Interviewer: The target is a DUF6438 domain-containing protein from Croceimicrobium, possibly just one domain of it: MKRLIPFSFLLLSLGACSPPTEMYNYISEDNESWSFDWESKGCMGTCAIYRARMDGNILRFRGMRNTQFQGDTLIANQKAFNDSLAMQLQQLKFMGLDSLYQVDESADGPQYVYRFQYRGKDGNFDKKVRSIQNEPKELVELRRWLNKQLQKKGLL

The starting binder is this nanobody: QVQLVESGGGLVQAGGSLRLSCTASGYDGTFYLMAWYRQAPGKERELVAAILENGTSAYADSVKGRFTISRDNTKNTVSLQMDSLKPEDTAVYYCNAQEIDDDDTVYTEFWGQGTQVTVSS

Modelled complex:
């Protein structure tokens, strides 16, 4: 089945910079692609320390501490995961989030880093969000869903 | 300048075998990931197989059990052994290599020019 990548423009609005829906839902046909990285940097207790990346229907995982799988691995054929992730990133309006969610610098809860990247003929986009405290509920829900996916795969 | 050069493509009968090879030049390190992609006329380019620096590999469902990816990190070479070839494996096969900056989570991709594989029935 042929997949179309209709690229829509978004950079004209004041501060409301959501990527076009189609960018999240499509695989690049001509070196256009998007990727999403998420990382748990751990906490003072027994939180997992890991990094994961979805790119081109390949899930990459590096488990560093308190994860089921330790080390580097990858899993191919992740279309369903990729499509669901793209849909959730769109619904969350990820590109419109703040770059940092923190109440004060003395906070010692879990730290998470998220990064969306798009590489295409019409330009590159790169959005990084660091979360320590007081993040939007929708971002918490995304993280819980991501954790569940990694757990089902025996990674987290 | 990094250059990836594929070899080993050609015409083969169904049920036959081919071995593709790709060597990177102009790069002093070891790539985080090397991979083979393919694109048939009128279709999207698709992953065939990928292999990490540590040797961990994954395969598209359509080739699993028939294809084997391997790499030689000292030569920056990735190979694809293709057995039990089918007409639907006919495509241009592209070598891909990626490096990553762990601090930025930035990937740099390099692509070869492609090599034609044609499987006749």
């Amino acid at each position: 089945m042929k997949r179309l990548i209709p690229f829509s423009f978004l950079l004209l609005s004041l501060g409301a910079c959501s990527p076009p829906t189609e960018m999240y839902n499509y695989i690049s046909e001509d070196n256009e692609s998007w990727s999403f990285d998420w990382e748990s940097k751990g906490c003072m207790g027994t939180c997992a320390i890991y990094r994961a990346r979805m790119d081109g229907n390949i899930l990459r995982f590096r488990g560093m501490r308190n994860t089921q799988f330790q080390g580097d691995t990858l899993i191919a054929n992740q279309k369903a995961f990729n499509d669901s992730l793209a849909m959730q990133l769109q619904q969350l309006k990820f590109m419109g989030l703040d770059s940092l969610y923190q109440v004060d610098e003395s906070a010692d809860g879990p730290q998470y880093v998220y990064r969306f990247q798009y590489r295409g003929k019409d330009g590159n986009f790169d959005k990084k969000v660091r979360s320590i405290q007081n993040e939007p509920k929708e971002l918490v829900e995304l993280r819980r869903w991501l954790n569940k996916q990694l757990q089902k795969k025996g990674l987290l | 300048q990094v250059q990836l050069v594929e070899s080993g493509g050609g015409l083969v009968q169904a049920g036959g075998s081919l071995r593709l090879s790709c060597t990177a030049s102009g790069y002093d390190g070891t790539f985080y990931l090397m991979a083979w992609y393919r694109q048939a006329p009128g279709k999207e380019r698709e992953l065939v197989a990928a292999i990490l620096e540590n040797g961990t590999s994954a395969y598209a469902d359509s080739v699993k059990g028939r294809f084997t990816i391997s790499r030689d990190n000292t030569k920056n070479t990735v190979s694809l052994q293709m057995d039990s070839l089918k007409p639907e494996d006919t495509a241009v096969y592209y070598c891909n290599a990626q490096e990553i900056d762990d601090d930025d989570t930035v990937y740099t991709e390099f692509w070869g020019q492609g090599t034609q594989v044609t499987v006749s029935s």

How does it sit?

Designer: All structures and binding changes here are computed predictions, not observations. Numbering is sequential along each chain rather than by an antibody scheme.

The nanobody lies mostly against strands. Its CDR2 residues Leu52, Thr56 and Ala58 cover the target's Asp72 to Leu74 stretch, while framework Leu47 and Asp61 meet target Ile58 and Asn77. CDR3 crosses a charged surface that includes target Arg51, Arg53, Arg60, Arg62 and Arg115.

Interviewer: Tighter or looser binding after threonine 56 to arginine, with valine 106 to serine?

Designer: Looser, by prediction. In CDR2, Arg56 keeps the contact with target Thr73 and adds Phe69. In CDR3, Ser106 hydrogen-bonds to target Arg115 where valine packed against it, and binder Asp104 loses its backbone bond to that arginine. The new contacts apparently don't cover the losses, so the starting design remains the current lead.

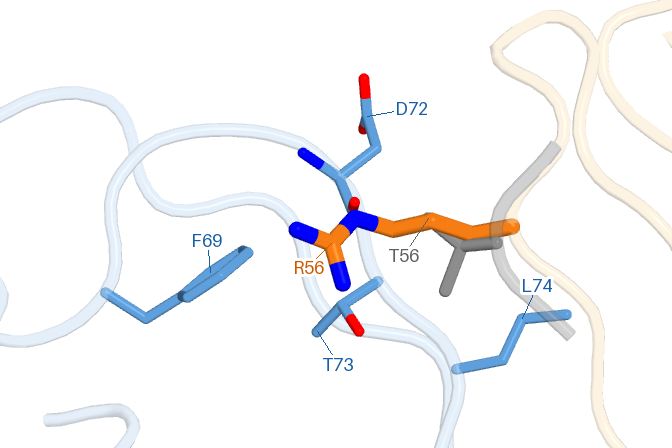
Threonine 56 to arginine near target Phe69, Thr73 and Leu74, with the old side chain gray, the new one orange and target residues blue. Here and below, any dashes link polar atoms that lie close in one sampled model; some don't hold up in repeat predictions, and the text doesn't count them.

Interviewer: Would alanine 50 to tyrosine help or hurt?

Designer: It is predicted to hurt badly. This CDR2 alanine only grazes target Leu74, and the mutant has no reliable placement. A bulky ring may simply not fit.

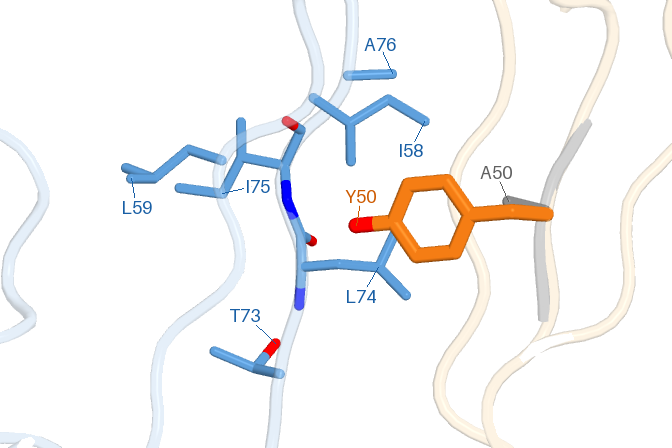
Alanine 50 to tyrosine, overlaid on the earlier pose near target Ile58 and Leu74.

Interviewer: Is glutamine 98 to tryptophan, with tyrosine 107 to glutamine, bad news?

Designer: Yes, predicted binding suffers greatly. In the current lead's CDR3, Gln98 hydrogen-bonds to target Arg60 and Tyr107 rests on Arg53. The mutant's position is too uncertain to show which substitution is responsible.

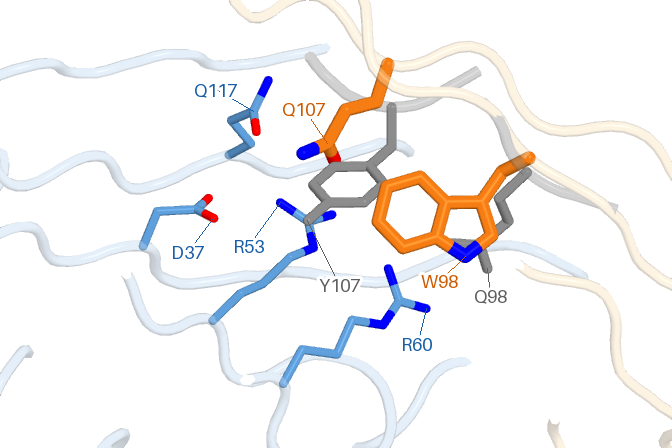
Glutamine 98 to tryptophan and tyrosine 107 to glutamine, overlaid on the earlier pose near target Arg53 and Arg60.

Interviewer: Tighter or looser with aspartate 102 to glutamine?

Designer: Neither, really, in the model. Removing this CDR3 charge breaks salt bridges with target Arg51 and Arg62, but binder Asp104 takes over at Arg51, which may compensate. The current lead stays.

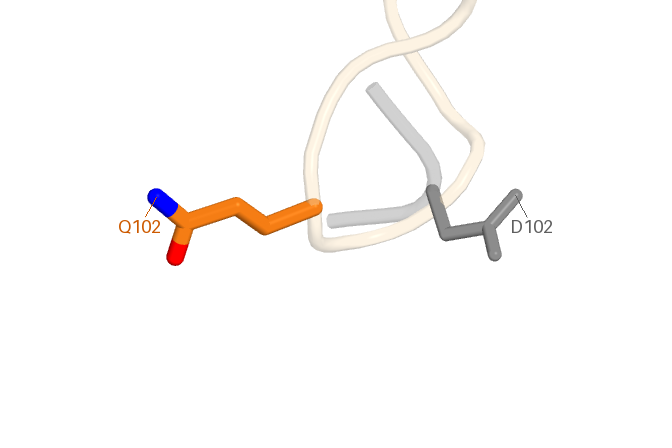
Aspartate 102 to glutamine, with the old binder overlaid on the new pose and no target residue near enough to draw.

Interviewer: Would serine 57 to alanine, with tyrosine 107 to tryptophan, help or hurt?

Designer: Help, the prediction says. Trp107 keeps tyrosine's contact with target Arg53, extends to Arg60 and hydrogen-bonds to Asp37. Broad aromatic rings suit flat arginine groups. Position 57 in CDR2 goes from brushing target Leu74 to no lasting contact, so tryptophan seems the likelier cause, though it isn't isolated. This mutant becomes the current lead.

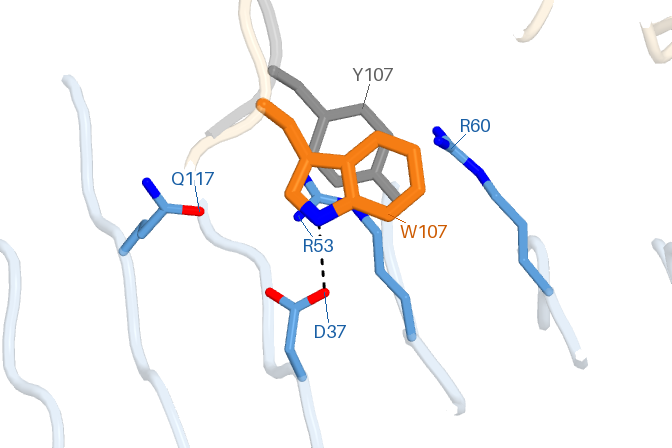
Tyrosine 107 to tryptophan beside target Asp37, Arg53 and Arg60.

Interviewer: Is threonine 105 to leucine bad news?

Designer: No, good news: predicted binding rises. In the current lead, this CDR3 threonine rests on target Val113. Leucine also reaches Asp37, Glu39 and Arg115, and binder Asp104 regains its backbone bond to Arg115. Charged side chains have hydrocarbon stems, which leucine probably covers better. It carries forward.

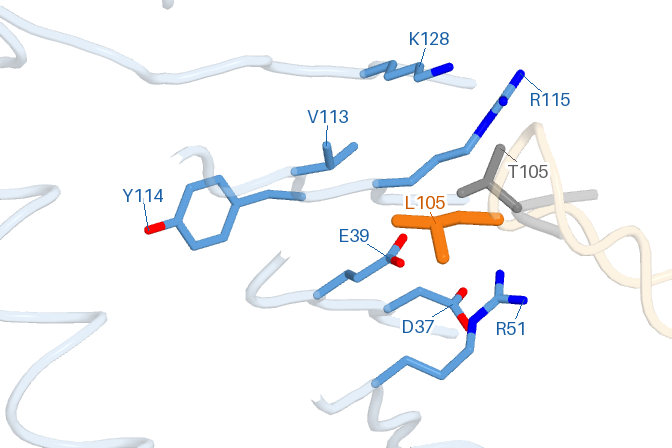
Threonine 105 to leucine among target Asp37, Glu39, Val113 and Arg115.

Interviewer: Tighter or looser after leucine 52 to isoleucine, with alanine 58 to valine?

Designer: Much looser, as modelled. Ile52 still meets target Asp72 and Leu74 but loses Thr73, while Val58 adds Ala76 to its Leu74 contact. Binder Asp61 stops packing against target Asn77. Both new side chains branch near the backbone, which may fit this patch poorly.

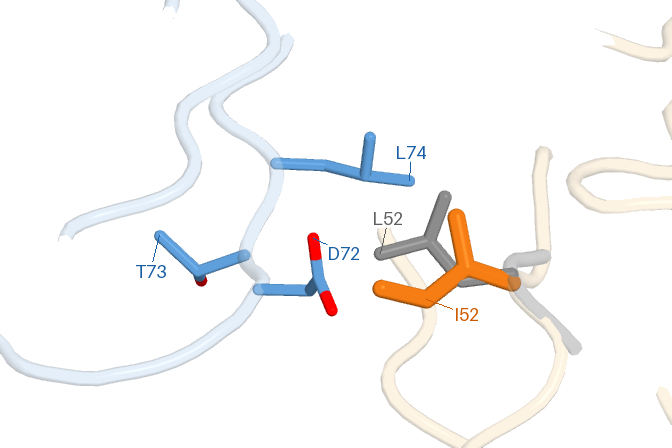
Leucine 52 to isoleucine beside target Asp72, Thr73 and Leu74.

Interviewer: Would glutamine 98 to tyrosine, with leucine 105 to phenylalanine, help or hurt?

Designer: Hurt, and heavily, by prediction. Phe105 touches more than leucine, adding target Trp38 and Arg51. Tyr98 keeps glutamine's hydrogen bond to target Arg60 but drops the one to Asp55, and binder Asn54 loses its bond to the target's Asp72 backbone. The extra bulk may disturb the fit elsewhere.

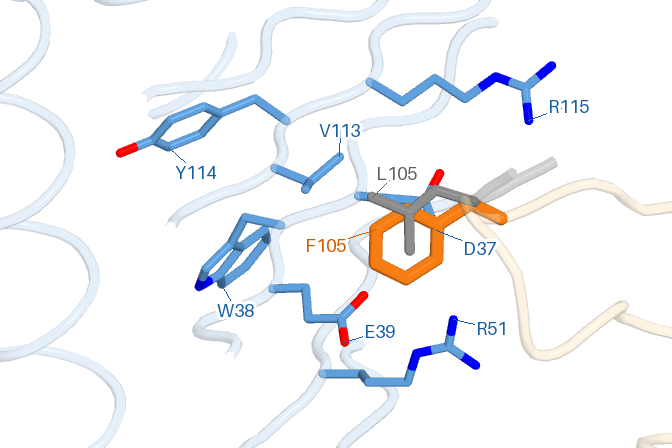
Leucine 105 to phenylalanine near target Trp38, Arg51, Val113 and Arg115.

Interviewer: Is tyrosine 32 to serine bad news?

Designer: No, the forecast is neutral. This CDR1 tyrosine lies against target Arg60 and Asp72, hydrogen-bonding to the latter. Serine bonds to Arg60 instead, so the ring seems dispensable. The current lead keeps tyrosine.

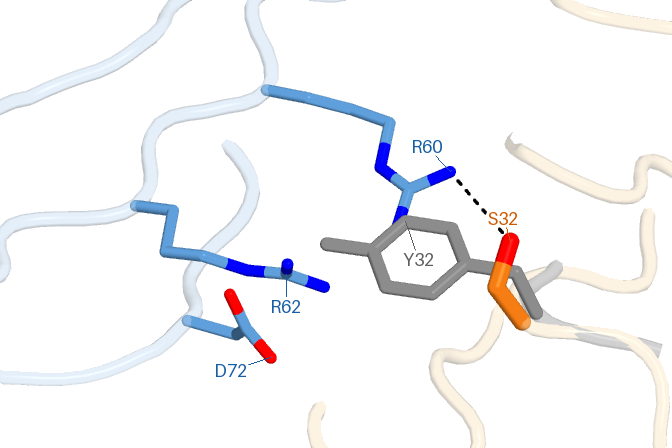
Tyrosine 32 to serine near target Arg60 and Asp72.

Interviewer: Tighter or looser with valine 106 to serine and tryptophan 107 to arginine?

Designer: Looser, the model suggests. Ser106 largely gives up valine's contact with target Arg115. Arg107 forms a salt bridge with target Asp55, but loses tryptophan's backbone bonds to Gln117 and Arg119 and brings positive charge close to Arg53 and Arg119. Repulsion or lost packing could each contribute.

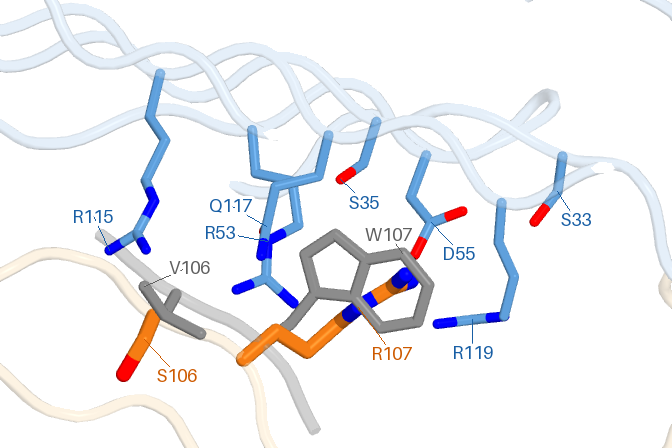
Valine 106 to serine and tryptophan 107 to arginine near target Arg53, Asp55, Arg115 and Arg119.

Interviewer: Would isoleucine 100 to glutamate, with aspartate 104 to glutamate, help or hurt?

Designer: It is expected to help greatly. In CDR3, Ile100 has no lasting contact, whereas Glu100 pairs with target Arg51 and Arg62, as binder Asp102 lets go of Arg51. Asp104 already pairs with target Lys128, and the longer Glu104 also reaches Lys41 and Arg130, despite nearby Glu39. Binder Asp103 gains a salt bridge with target Arg115. The acids seem well matched to these basic clusters, and both enter the current lead.

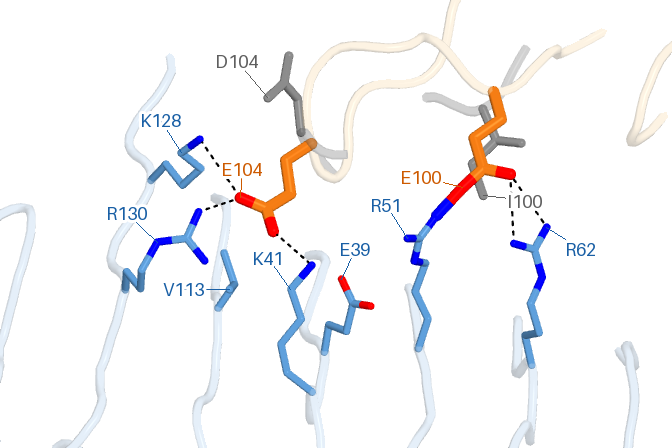
Isoleucine 100 and aspartate 104 to glutamate among target Lys41, Arg51, Arg62, Lys128 and Arg130.

Interviewer: Is leucine 105 to glutamine, with phenylalanine 110 to aspartate, bad news?

Designer: Yes, computed binding drops sharply. Gln105 hydrogen-bonds to target Glu39 but gives up most of leucine's packing, including Val113 and Tyr114. Binder Asp103 and Glu104 also lose salt bridges. Position 110 in CDR3 has no stable target contact either way, though it could affect the loop's shape.

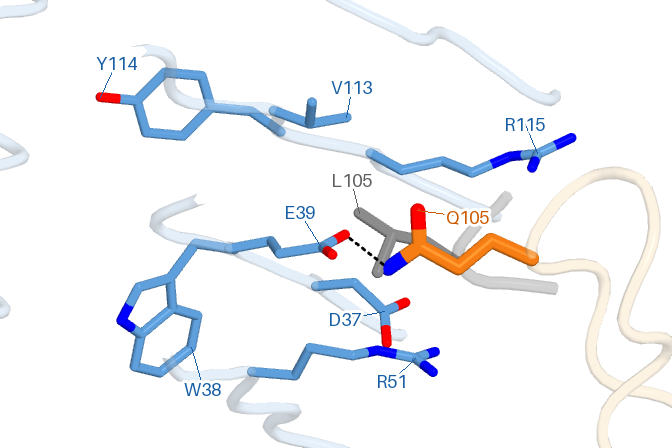
Leucine 105 to glutamine near target Glu39, Arg51, Val113 and Tyr114.

Interviewer: Tighter or looser after alanine 58 to glycine, with tryptophan 107 to aspartate?

Designer: Far looser, by prediction. Without alanine's methyl, Gly58 only skims target Leu74. Asp107 forms salt bridges with target Arg53 and Arg60 but loses tryptophan's bond to Asp37. Complementary charge apparently cannot rescue this pair of smaller residues.

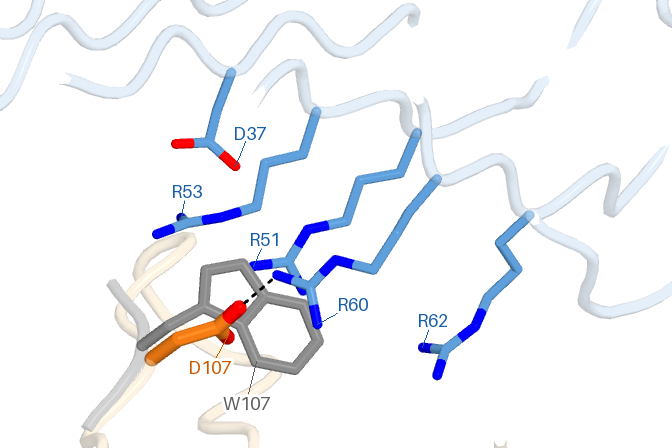
Tryptophan 107 to aspartate beside target Asp37, Arg53 and Arg60.

Interviewer: Would leucine 52 to phenylalanine, with threonine 108 to asparagine, help or hurt?

Designer: Hurt severely, in the model. Leu52 lies along target Asp72, Thr73 and Leu74, while Thr108 in CDR3 has no regular partner. The ring may be the wrong shape, but the mutant finds no dependable pose, so that is a guess.

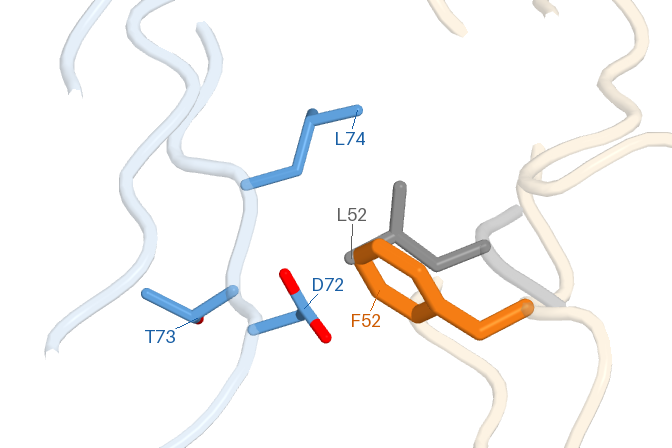
Leucine 52 to phenylalanine beside target Asp72, Thr73 and Leu74.

Interviewer: Is leucine 105 to aspartate bad news?

Designer: Yes, predicted binding falls steeply. Leucine's packing disappears, leaving only a backbone bond to target Arg115, and the binder shifts. A short acid probably suits neither target Val113 nor the acidic Asp37 and Glu39.

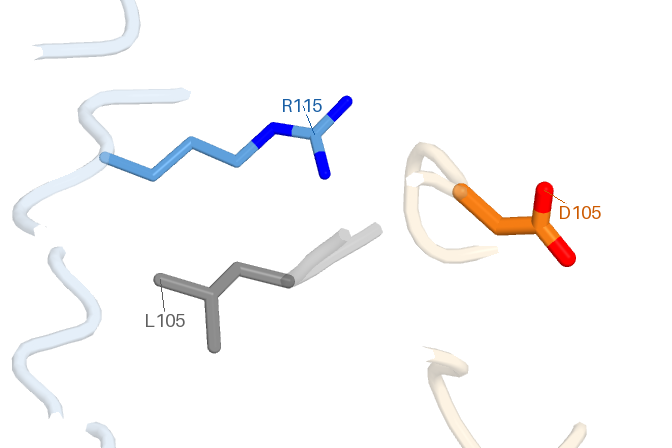
Leucine 105 to aspartate near target Arg115, with the old binder overlaid on the new pose.

Interviewer: Tighter or looser with alanine 58 to methionine and valine 106 to glutamine?

Designer: Much looser, as computed. Met58 adds target Ala76 to its Leu74 contact, and Gln106 adds a hydrogen bond while still lying against Arg115. Yet the binder moves, and its Tyr59 loses a backbone bond to target Asn77. The longer side chains may push it out of place.

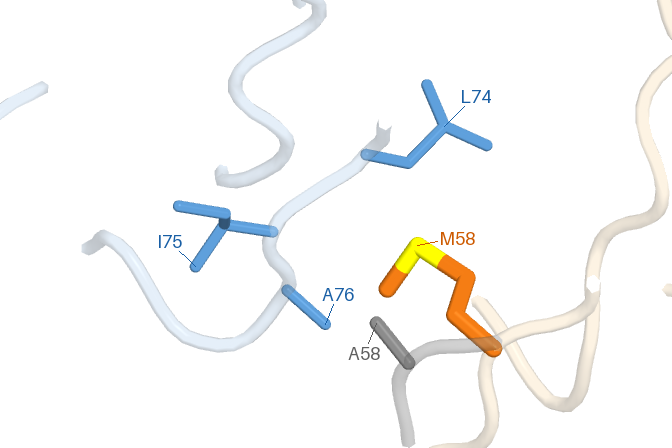
Alanine 58 to methionine near target Leu74, Ile75 and Ala76.

Interviewer: Which design comes out best?

Designer: The one combining Ala57, Glu100, Glu104, Leu105 and Trp107. It is predicted to bind far better than the start, with a confidently modelled interface: QVQLVESGGGLVQAGGSLRLSCTASGYDGTFYLMAWYRQAPGKERELVAAILENGTAAYADSVKGRFTISRDNTKNTVSLQMDSLKPEDTAVYYCNAQEEDDDELVWTEFWGQGTQVTVSS

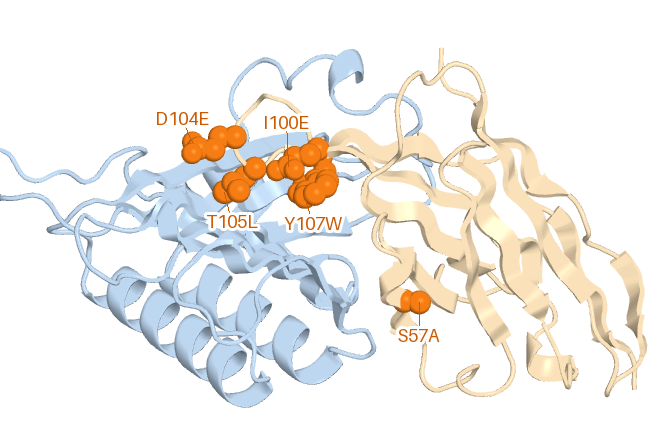
The whole final complex, with the target pale blue, the binder pale orange and the changed side chains as orange spheres.

Interviewer: So what does this target want from a binder?

Designer: The predictions favor a CDR3 that combines acids with packing. Glutamates at 100 and 104 face the target's Arg51/Arg62 and Lys41/Lys128/Arg130 clusters. Leucine at 105 covers the patch around target Val113, and tryptophan at 107 lies over Arg53 and Arg60. They also favor keeping binder Gln98 at target Arg60, Val106 at Arg115, and Ala50, Leu52 and Ala58 around Leu74. Binder positions 32 and 102 look more tolerant.

Avoid aspartate at 105 and tyrosine at 50. More tentatively, since the evidence comes from paired substitutions, avoid rings at 98, glutamine or phenylalanine at 105, polar replacements at 106 and 107, and reshaping 52 or 58.